Student: An aspartate sits between a tyrosine and a run of arginines, in a loop near the end of this Actinomycetota peroxidase. That loop and the neighbouring helices form the site for a nanobody.

The target is: MKITAPISAHPPRRDSTMSTHDRPQFAGLGESRVGIRAVLQERPSKYMMLMSFAQEILREDSHLSAVDREVIAAYTSKLNGCEYCCGSHTEFATSLGASDTDRAMIESGVTDGHRLAALLAYVKKLTLTPSAISESDKQAVHAAGFSEEELKDAIAVCAAFNLFNRIVEGHGIAPHESYVQDAKMINTHGYDRRR

The starting nanobody is: QVQLVESGGGVVQTGDSLMLSCTVSGHLSGSHVTGWFRQTPRKQREFVAAIYNNWDITIYGNSVKGRFTVSRDNAKNMVYLRMNSLKPEDTAVYFCAVMLKIGYPASDPSNYDYWGQGTQVTVSS

Backbone model:
Amino acid sequence: MKITAPISAHPPRRDSTMSTHDRPQFAGLGESRVGIRAVLQERPSKYMMLMSFAQEILREDSHLSAVDREVIAAYTSKLNGCEYCCGSHTEFATSLGASDTDRAMIESGVTDGHRLAALLAYVKKLTLTPSAISESDKQAVHAAGFSEEELKDAIAVCAAFNLFNRIVEGHGIAPHESYVQDAKMINTHGYDRRR
Amino acid sequence: QVQLVESGGGVVQTGDSLMLSCTVSGHLSGSHVTGWFRQTPRKQREFVAAIYNNWDITIYGNSVKGRFTVSRDNAKNMVYLRMNSLKPEDTAVYFCAVMLKIGYPASDPSNYDYWGQGTQVTVSS
């Protein structure tokens, strides 16, 4: 999720042949379409409450660490092809201490051997075919050593990012070249950025 | 409970600038919106500008966009309305107000929970 103190920053440049042709443009979002802030600025009564929701899911009390929740958010975003959310939440996870193996897993989408593999398998199925979730899926998570409460918290992150990926992609928000400043802002002020 | 006091009103000339202040006292927890409204005799309150306390998102009424700027200073519990290029039609009583439920349109005065007493701005032609 991009939150930037300097509003004048130019959007990251993807391959120039693809940057505007493939994404919808909306009059109220301005020409730059810089991050989720553009959506919040245009329709705050619709979307600002979702920042409080993100804060609750990703930063308040949970049976999963903030790092683990950001890794799950980035993986969900990878599954949905949301480059903005995948990139931003990979950087947020990195800023909180995510490992090289966490980042490699998100980049490749290959979860084999990863410390969260069983949760990520559940997340993948929940993202791609939610009606196919079964008791055996839950039991596989428990067999790998995760509690029911950890699974419920992973479900919450997965659901939240299926929502956010659609908001971002549906509004044509393009990825940035760097999310380092966004990570600093989120880690300092949280997702709802109340001061 | 929550009290709002506007200041900085007065009489100015067309083309002048003026800055209004809204001092917010009392306890406000959570996300909220501070808005500025104005009213002339015989007319309903007109939305001027608003600022969300999270993300510092600002919105403006069409008649003031580009001329007015809303900002806030958390350390002083103050919200400001800077009014540039003032016109006689900007003459009004200006009110600050607070809306606690941020999922509602900030331009609708009926969504606001607390109101100040107002300060007069008069722009001479």

How does it sit there?

Tutor: Numbering each chain sequentially, without an antibody scheme, the aspartate is target D192. The binder reaches that loop and the helices mainly through CDR2, with help from I102 in CDR3. Every structure and binding effect here is a computed estimate, not a measurement.

Student: With that as the parent sequence, which way does affinity move with I57N/I59V?

Tutor: Sharply downward, the model predicts, and no reliable pose emerges. In CDR2, I57 lies against target R37, L40, Q41, P44 and M48, while I59 only grazes the helix. A polar asparagine probably suits that largely greasy surface poorly, though the edits aren't separated.

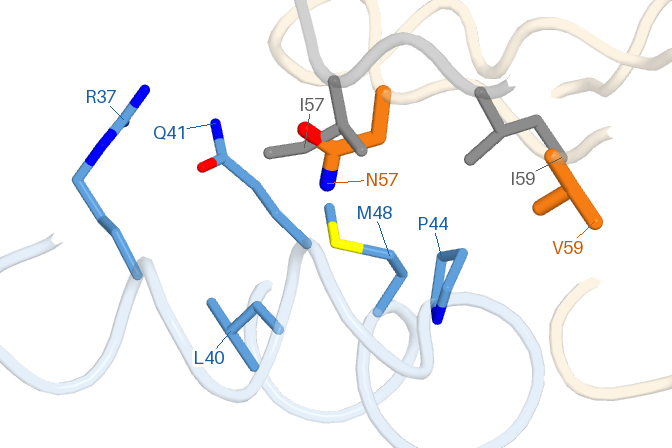
I57N/I59V near target R37, L40, Q41, P44 and M48, with old side chains gray, new ones orange and target residues blue. Here and below, any dashes link polar atoms that lie close in one sampled model; the discussion ignores those that don't recur across predictions.

Student: Is W55D/G103S bad news for binding?

Tutor: Yes, very bad in the prediction, with no dependable placement. Binder W55 nestles against target I36, R37, L40, M51, D192 and R193, and hydrogen-bonds to the Y191 backbone. A small, charged aspartate could hardly replace that ring. G103 in CDR3 only brushes target S45 and M49, but its edit may also contribute.

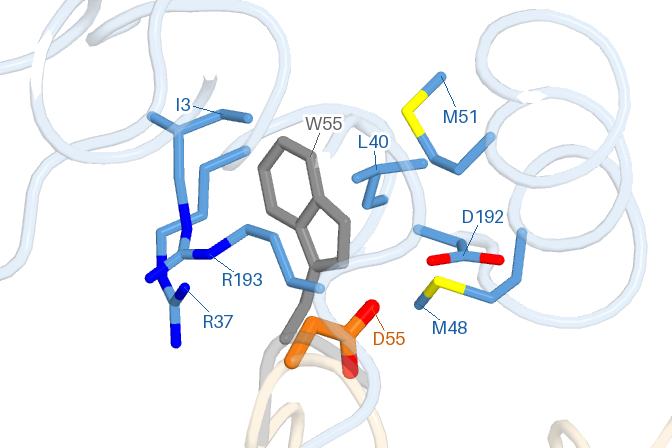
W55D, laid onto the earlier design's pose, with target R37, L40, M51, D192 and R193.

Student: Is binding preserved in the S31W/G103Q variant?

Tutor: No, predicted binding falls steeply, and the pose is uncertain. S31 in CDR1 lightly touches target S52 and R194. Both edits put large side chains where small residues border the target, so crowding is plausible.

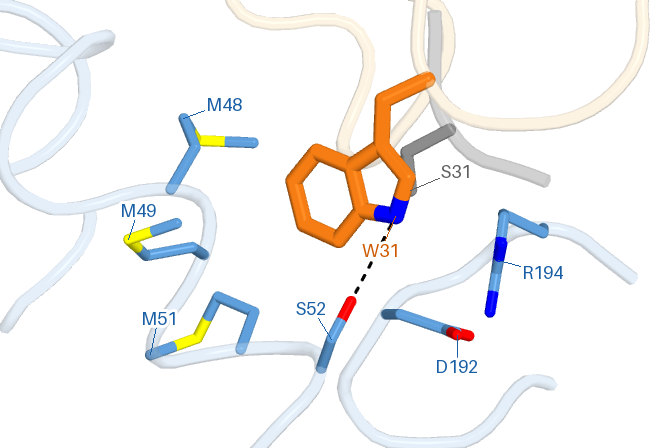
S31W near target M48, M49, M51, S52, D192 and R194.

Student: Would you expect S31W/P105L to destabilise the complex?

Tutor: Yes, it is likely destabilised. W31 hydrogen-bonds to target S52 and rests against it and D192, while binder W55 loses its packing on D192. Position 105 in CDR3 skims target S45 either way. So W31 can be accommodated, which casts some suspicion on G103Q in the previous variant, but its new contacts bring no net gain here.

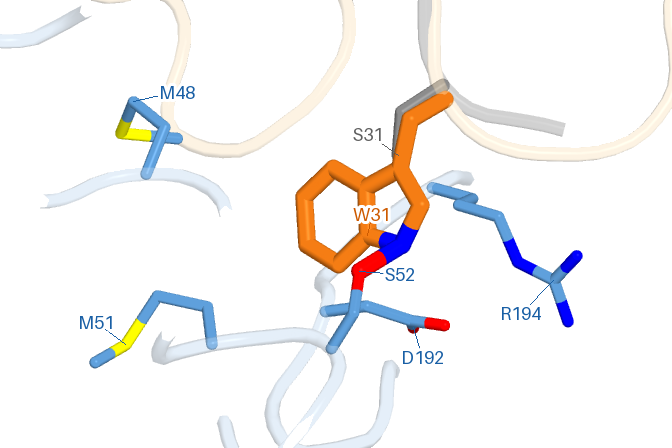
S31W beside target M48, M51, S52, D192 and R194.

Student: What does N54S do to affinity?

Tutor: It raises the predicted affinity. In CDR2, N54 touches target M48 and D192, whereas serine keeps only D192, and binder I59 settles against target P44. A smaller polar side chain may let the loop seat more comfortably. N54S joins the parent sequence.

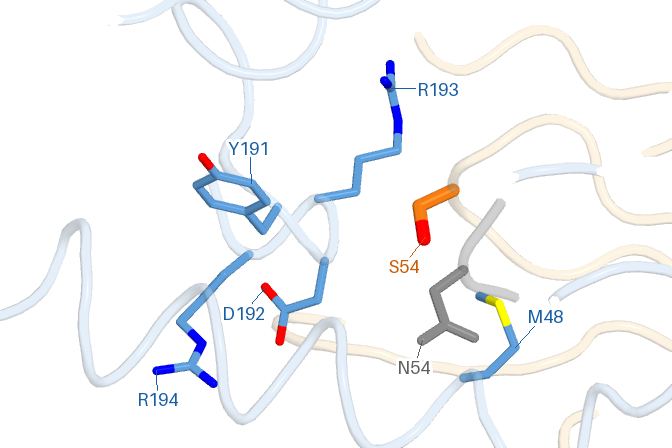
N54S with target M48, Y191, D192, R193 and R194.

Student: Where does S31G/Y104N take affinity?

Tutor: Upward, by prediction. In the current parent, S31 hydrogen-bonds to target S52 and D192, while glycine merely brushes D192. Position 104 in CDR3 has only a glancing contact with target S45 before and after. The contacts don't explain the gain, and neither edit can claim it alone. Both are carried forward.

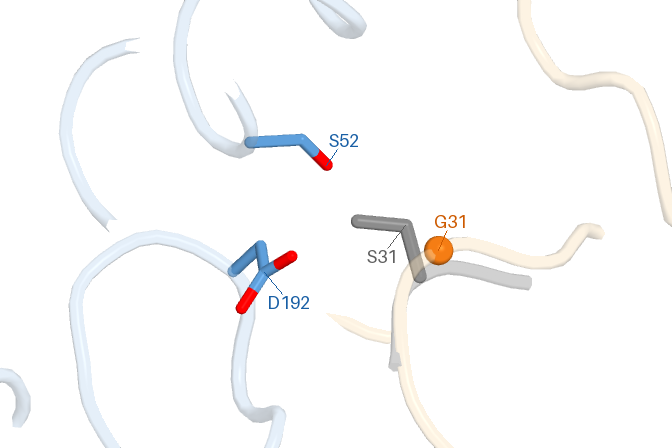
S31G beside target S52 and D192.

Student: Does Y52L/G103A spell trouble for binding?

Tutor: Yes, serious trouble is predicted, and the binder finds no convincing pose. Its Y52, in CDR2, lies on target P44 and M48. Aromatic rings pack well against proline and methionine, and leucine may not reproduce that broad face. Alanine could also crowd or stiffen CDR3.

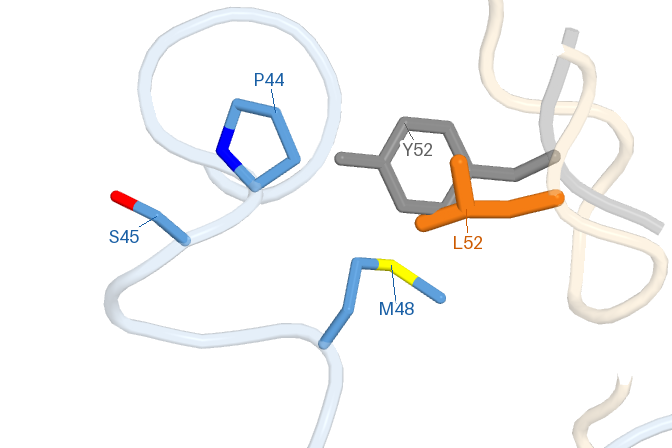
Y52L near target P44, S45 and M48.

Student: Does binding survive in the G30E/Y52M variant?

Tutor: It is predicted to be greatly reduced, with no trustworthy pose. Methionine removes the ring over target P44 and M48. In CDR1, G30 just reaches target D192 and R194, so glutamate adds bulk and charge beside an acid as well as a base. Either edit could be responsible.

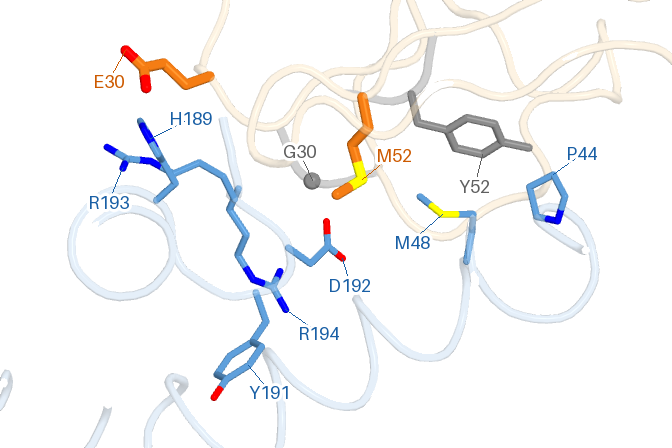
G30E/Y52M with target P44, M48, Y191, D192, R193 and R194.

Student: Should D56R destabilise the complex?

Tutor: No, stability likely stays about the same. The backbone hydrogen bond from this CDR2 position moves from target R33 to R37. The new arginine packs against R37 despite their like charges, while binder W55 loses its packing there. Gains and losses may cancel, and the parent sequence keeps D56.

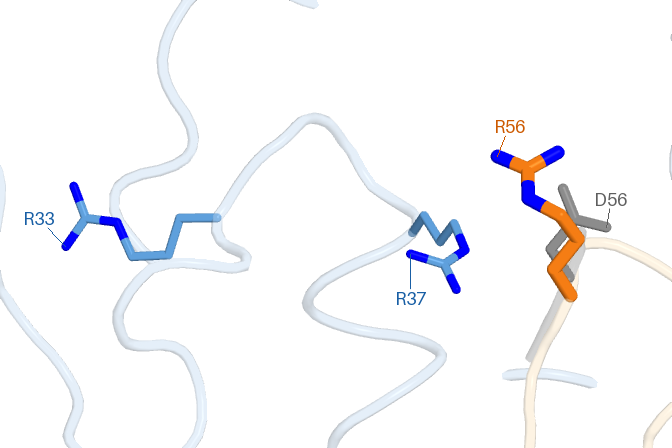
D56R beside target R33 and R37.

Student: What effect does S29G/I102P have on affinity?

Tutor: It raises it, according to the model. Proline keeps the isoleucine's contacts with target M48 and M49, and position 29 in CDR1 has no lasting contact either way. Binder G31 gains a backbone-to-backbone hydrogen bond with target D192, while I57 leaves target M48. Proline may steady CDR3, or glycine may let CDR1 adjust, but these effects can't be separated. Both edits enter the parent sequence.

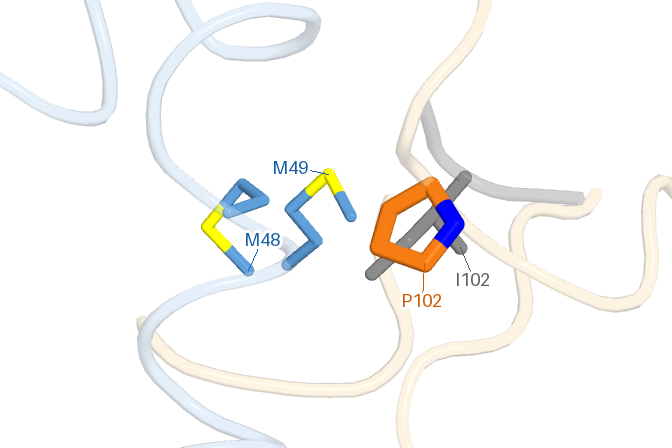
I102P against target M48 and M49.

Student: Which direction does affinity go with D56L/I59T?

Tutor: Far downward, in the prediction. In this parent, D56 forms a salt bridge with target R37. Leucine cannot, and lies against target R193 instead, while T59 only skims target P44. Binder G31 and N53 lose their hydrogen bonds to the D192 backbone, with N53 switching to R193. The grip on the target loop seems to shift, so the salt bridge may be only part of the cost.

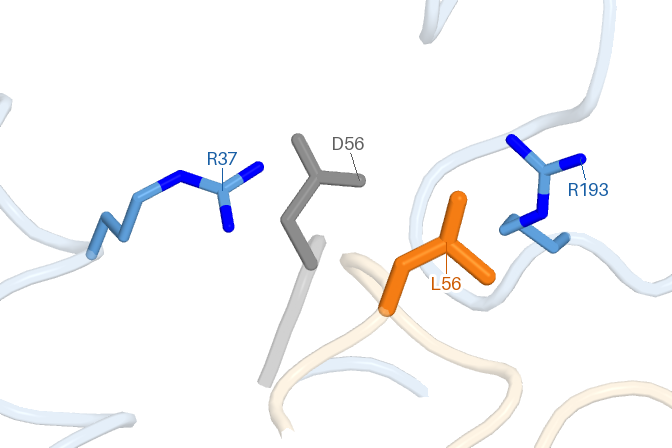
D56L with target R37 and R193.

Student: Is I57L/I59L bad news for the binder?

Tutor: Yes, a large loss is predicted. L57 keeps target L40 and Q41 but trades P44 for M48, and L59 no longer brushes P44. Binder N53 loses its bond to target D192, framework N74 leaves target R193, and P102 leaves target M49. Leucine is as greasy as isoleucine, so shape probably matters at one or both positions.

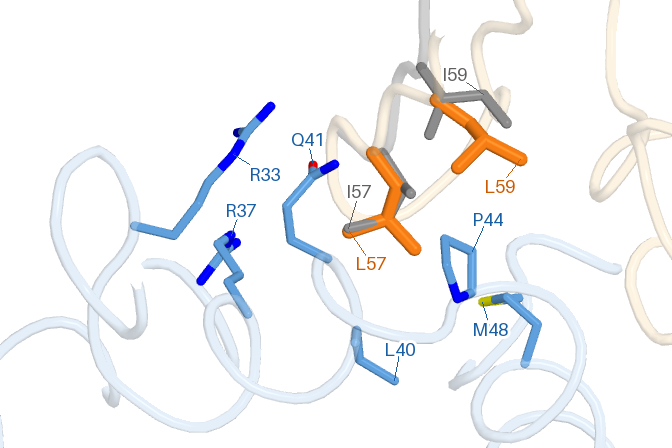
I57L/I59L near target R37, L40, Q41, P44 and M48.

Student: Is binding maintained with S54F/D56E?

Tutor: No, it is predicted to be much weaker. F54 adds packing on target M48 and M51, but the longer E56 hardly reaches target R37, losing the salt bridge despite keeping the charge. Binder N53 and N74 let go of the target loop. Bulk at 54 may push CDR2 out of place, which would fit the earlier gain from serine.

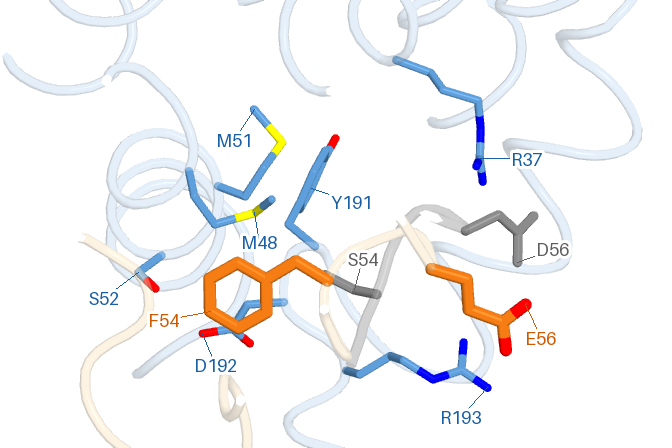
S54F/D56E with target R37, M48, M51, D192 and R193.

Student: Would G30N make the complex less stable?

Tutor: Yes, likely far less stable. Asparagine packs against and hydrogen-bonds to target D192 and R193, which glycine only grazes. But binder G31 loses its backbone bond to D192, W55 leaves target M185, and N74 leaves target R193. This edit stands alone, so it suggests that the room or backbone freedom of glycine is worth more than the added bonds.

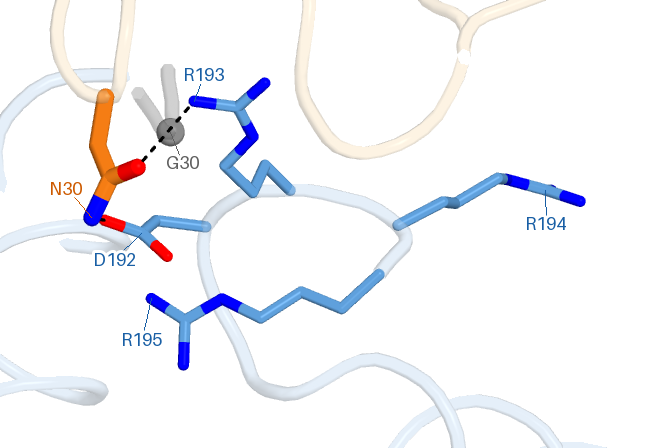
G30N beside target D192, R193, R194 and R195.

Student: What does D56K/I57V do to affinity?

Tutor: It lowers the computed affinity greatly. K56 gives up the salt bridge to target R37 and just touches Q41. V57 keeps the isoleucine's contacts and adds target M48, yet binder N53 and N74 lose their hold on the target loop. Charge reversal may hurt, but D56R was tolerated in an earlier parent, so charge alone is a doubtful explanation.

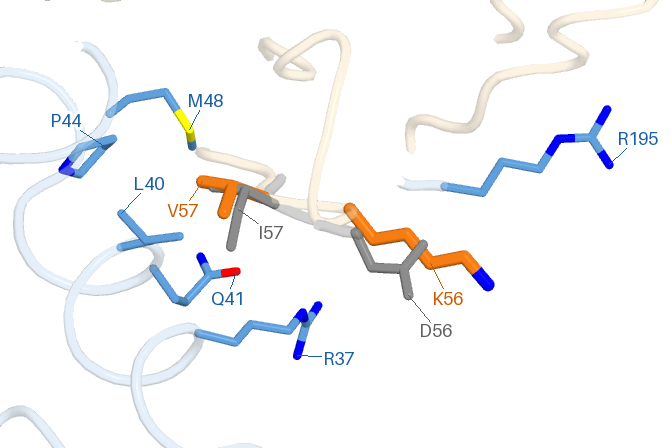
D56K/I57V near target R37, L40, Q41, P44 and M48.

Student: How does affinity shift with Y52K/G103A?

Tutor: Steeply downward, the model says. K52 holds target M48 but loses P44, A103 makes no stable contact, and binder P102 leaves target M49. Binder N53 switches from target D192 to R193, which G30 also bonds to. Lysine probably covers the helix less well than a ring, though every edit at 52 comes with a glycine replacement that could share the blame.

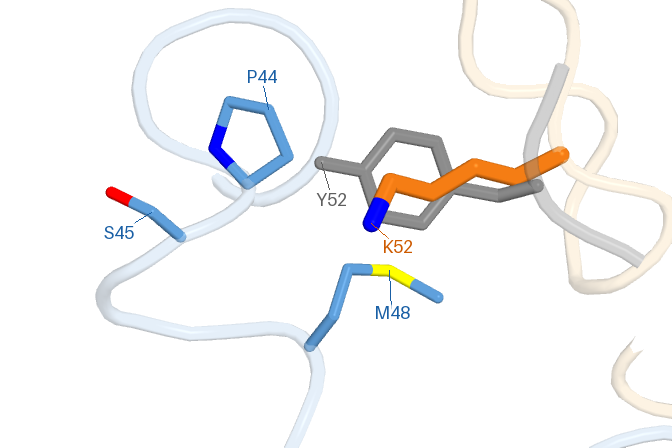
Y52K near target P44, S45 and M48.

Student: Is G31H/N104S bad for binding?

Tutor: Yes, the predicted drop is large. Histidine hydrogen-bonds to target S52 in place of glycine's backbone bond to D192, while position 104 still only skims target S45. The exchange at 31 is the likelier cause, and it echoes W31, which also reaches S52 in a weaker variant.

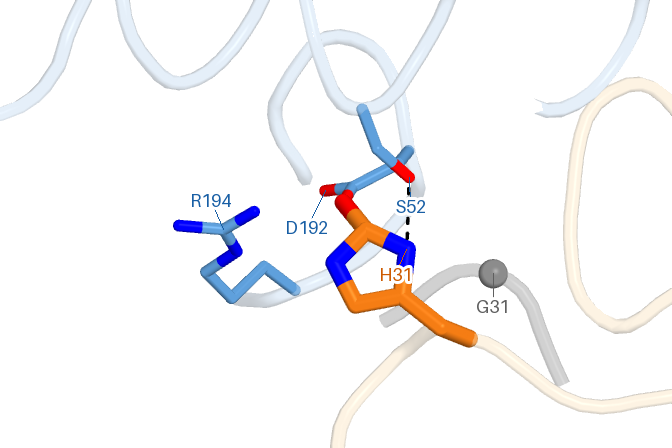
G31H with target S52, D192 and R194.

Student: Which design comes out best overall?

Tutor: The one carrying S29G/S31G/N54S/I102P/Y104N. It has a confidently modelled interface and is predicted to bind far better than the start.

Its sequence is: QVQLVESGGGVVQTGDSLMLSCTVSGHLGGGHVTGWFRQTPRKQREFVAAIYNSWDITIYGNSVKGRFTVSRDNAKNMVYLRMNSLKPEDTAVYFCAVMLKPGNPASDPSNYDYWGQGTQVTVSS

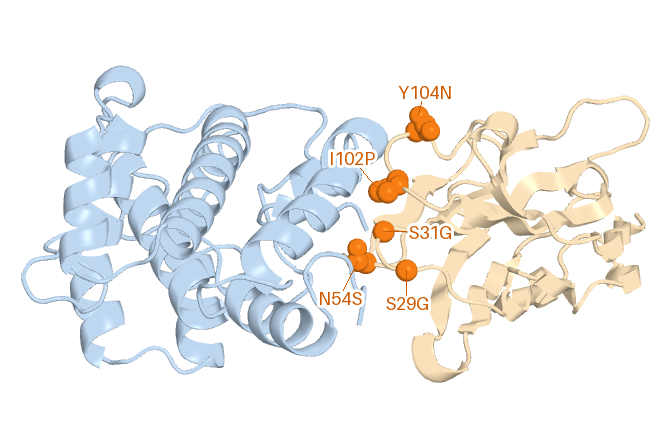
The whole final complex, with the target pale blue, the binder pale orange and side chains that differ from the start as orange spheres.

Student: So what does this target want from a binder?

Tutor: The predictions favor a CDR2 shaped to its helices. Binder W55 supplies a large ring against target I36, L40, M51, D182, M185 and I186, with hydrogen bonds to R37 and the Y191 backbone. Aromatic Y52 covers target P44 and M48, and beta-branched I57 fits target L40, Q41 and P44. The T58 backbone bonds to target Q41, and D56 pairs with target R37, though that charge may be negotiable. In CDR3, compact, nonpolar P102 meets the target's M48 and M49.

Around target D192, the predictions favor small residues and backbone bonds: glycines at binder 30 and 31, serine at 54, and N53 bonding to the target backbone, with N74 resting on target R193. They argue against adding bulk there, even when it brings new contacts. More tentatively, since those edits come in pairs, they discourage replacing binder Y52, W55, I57 or G103.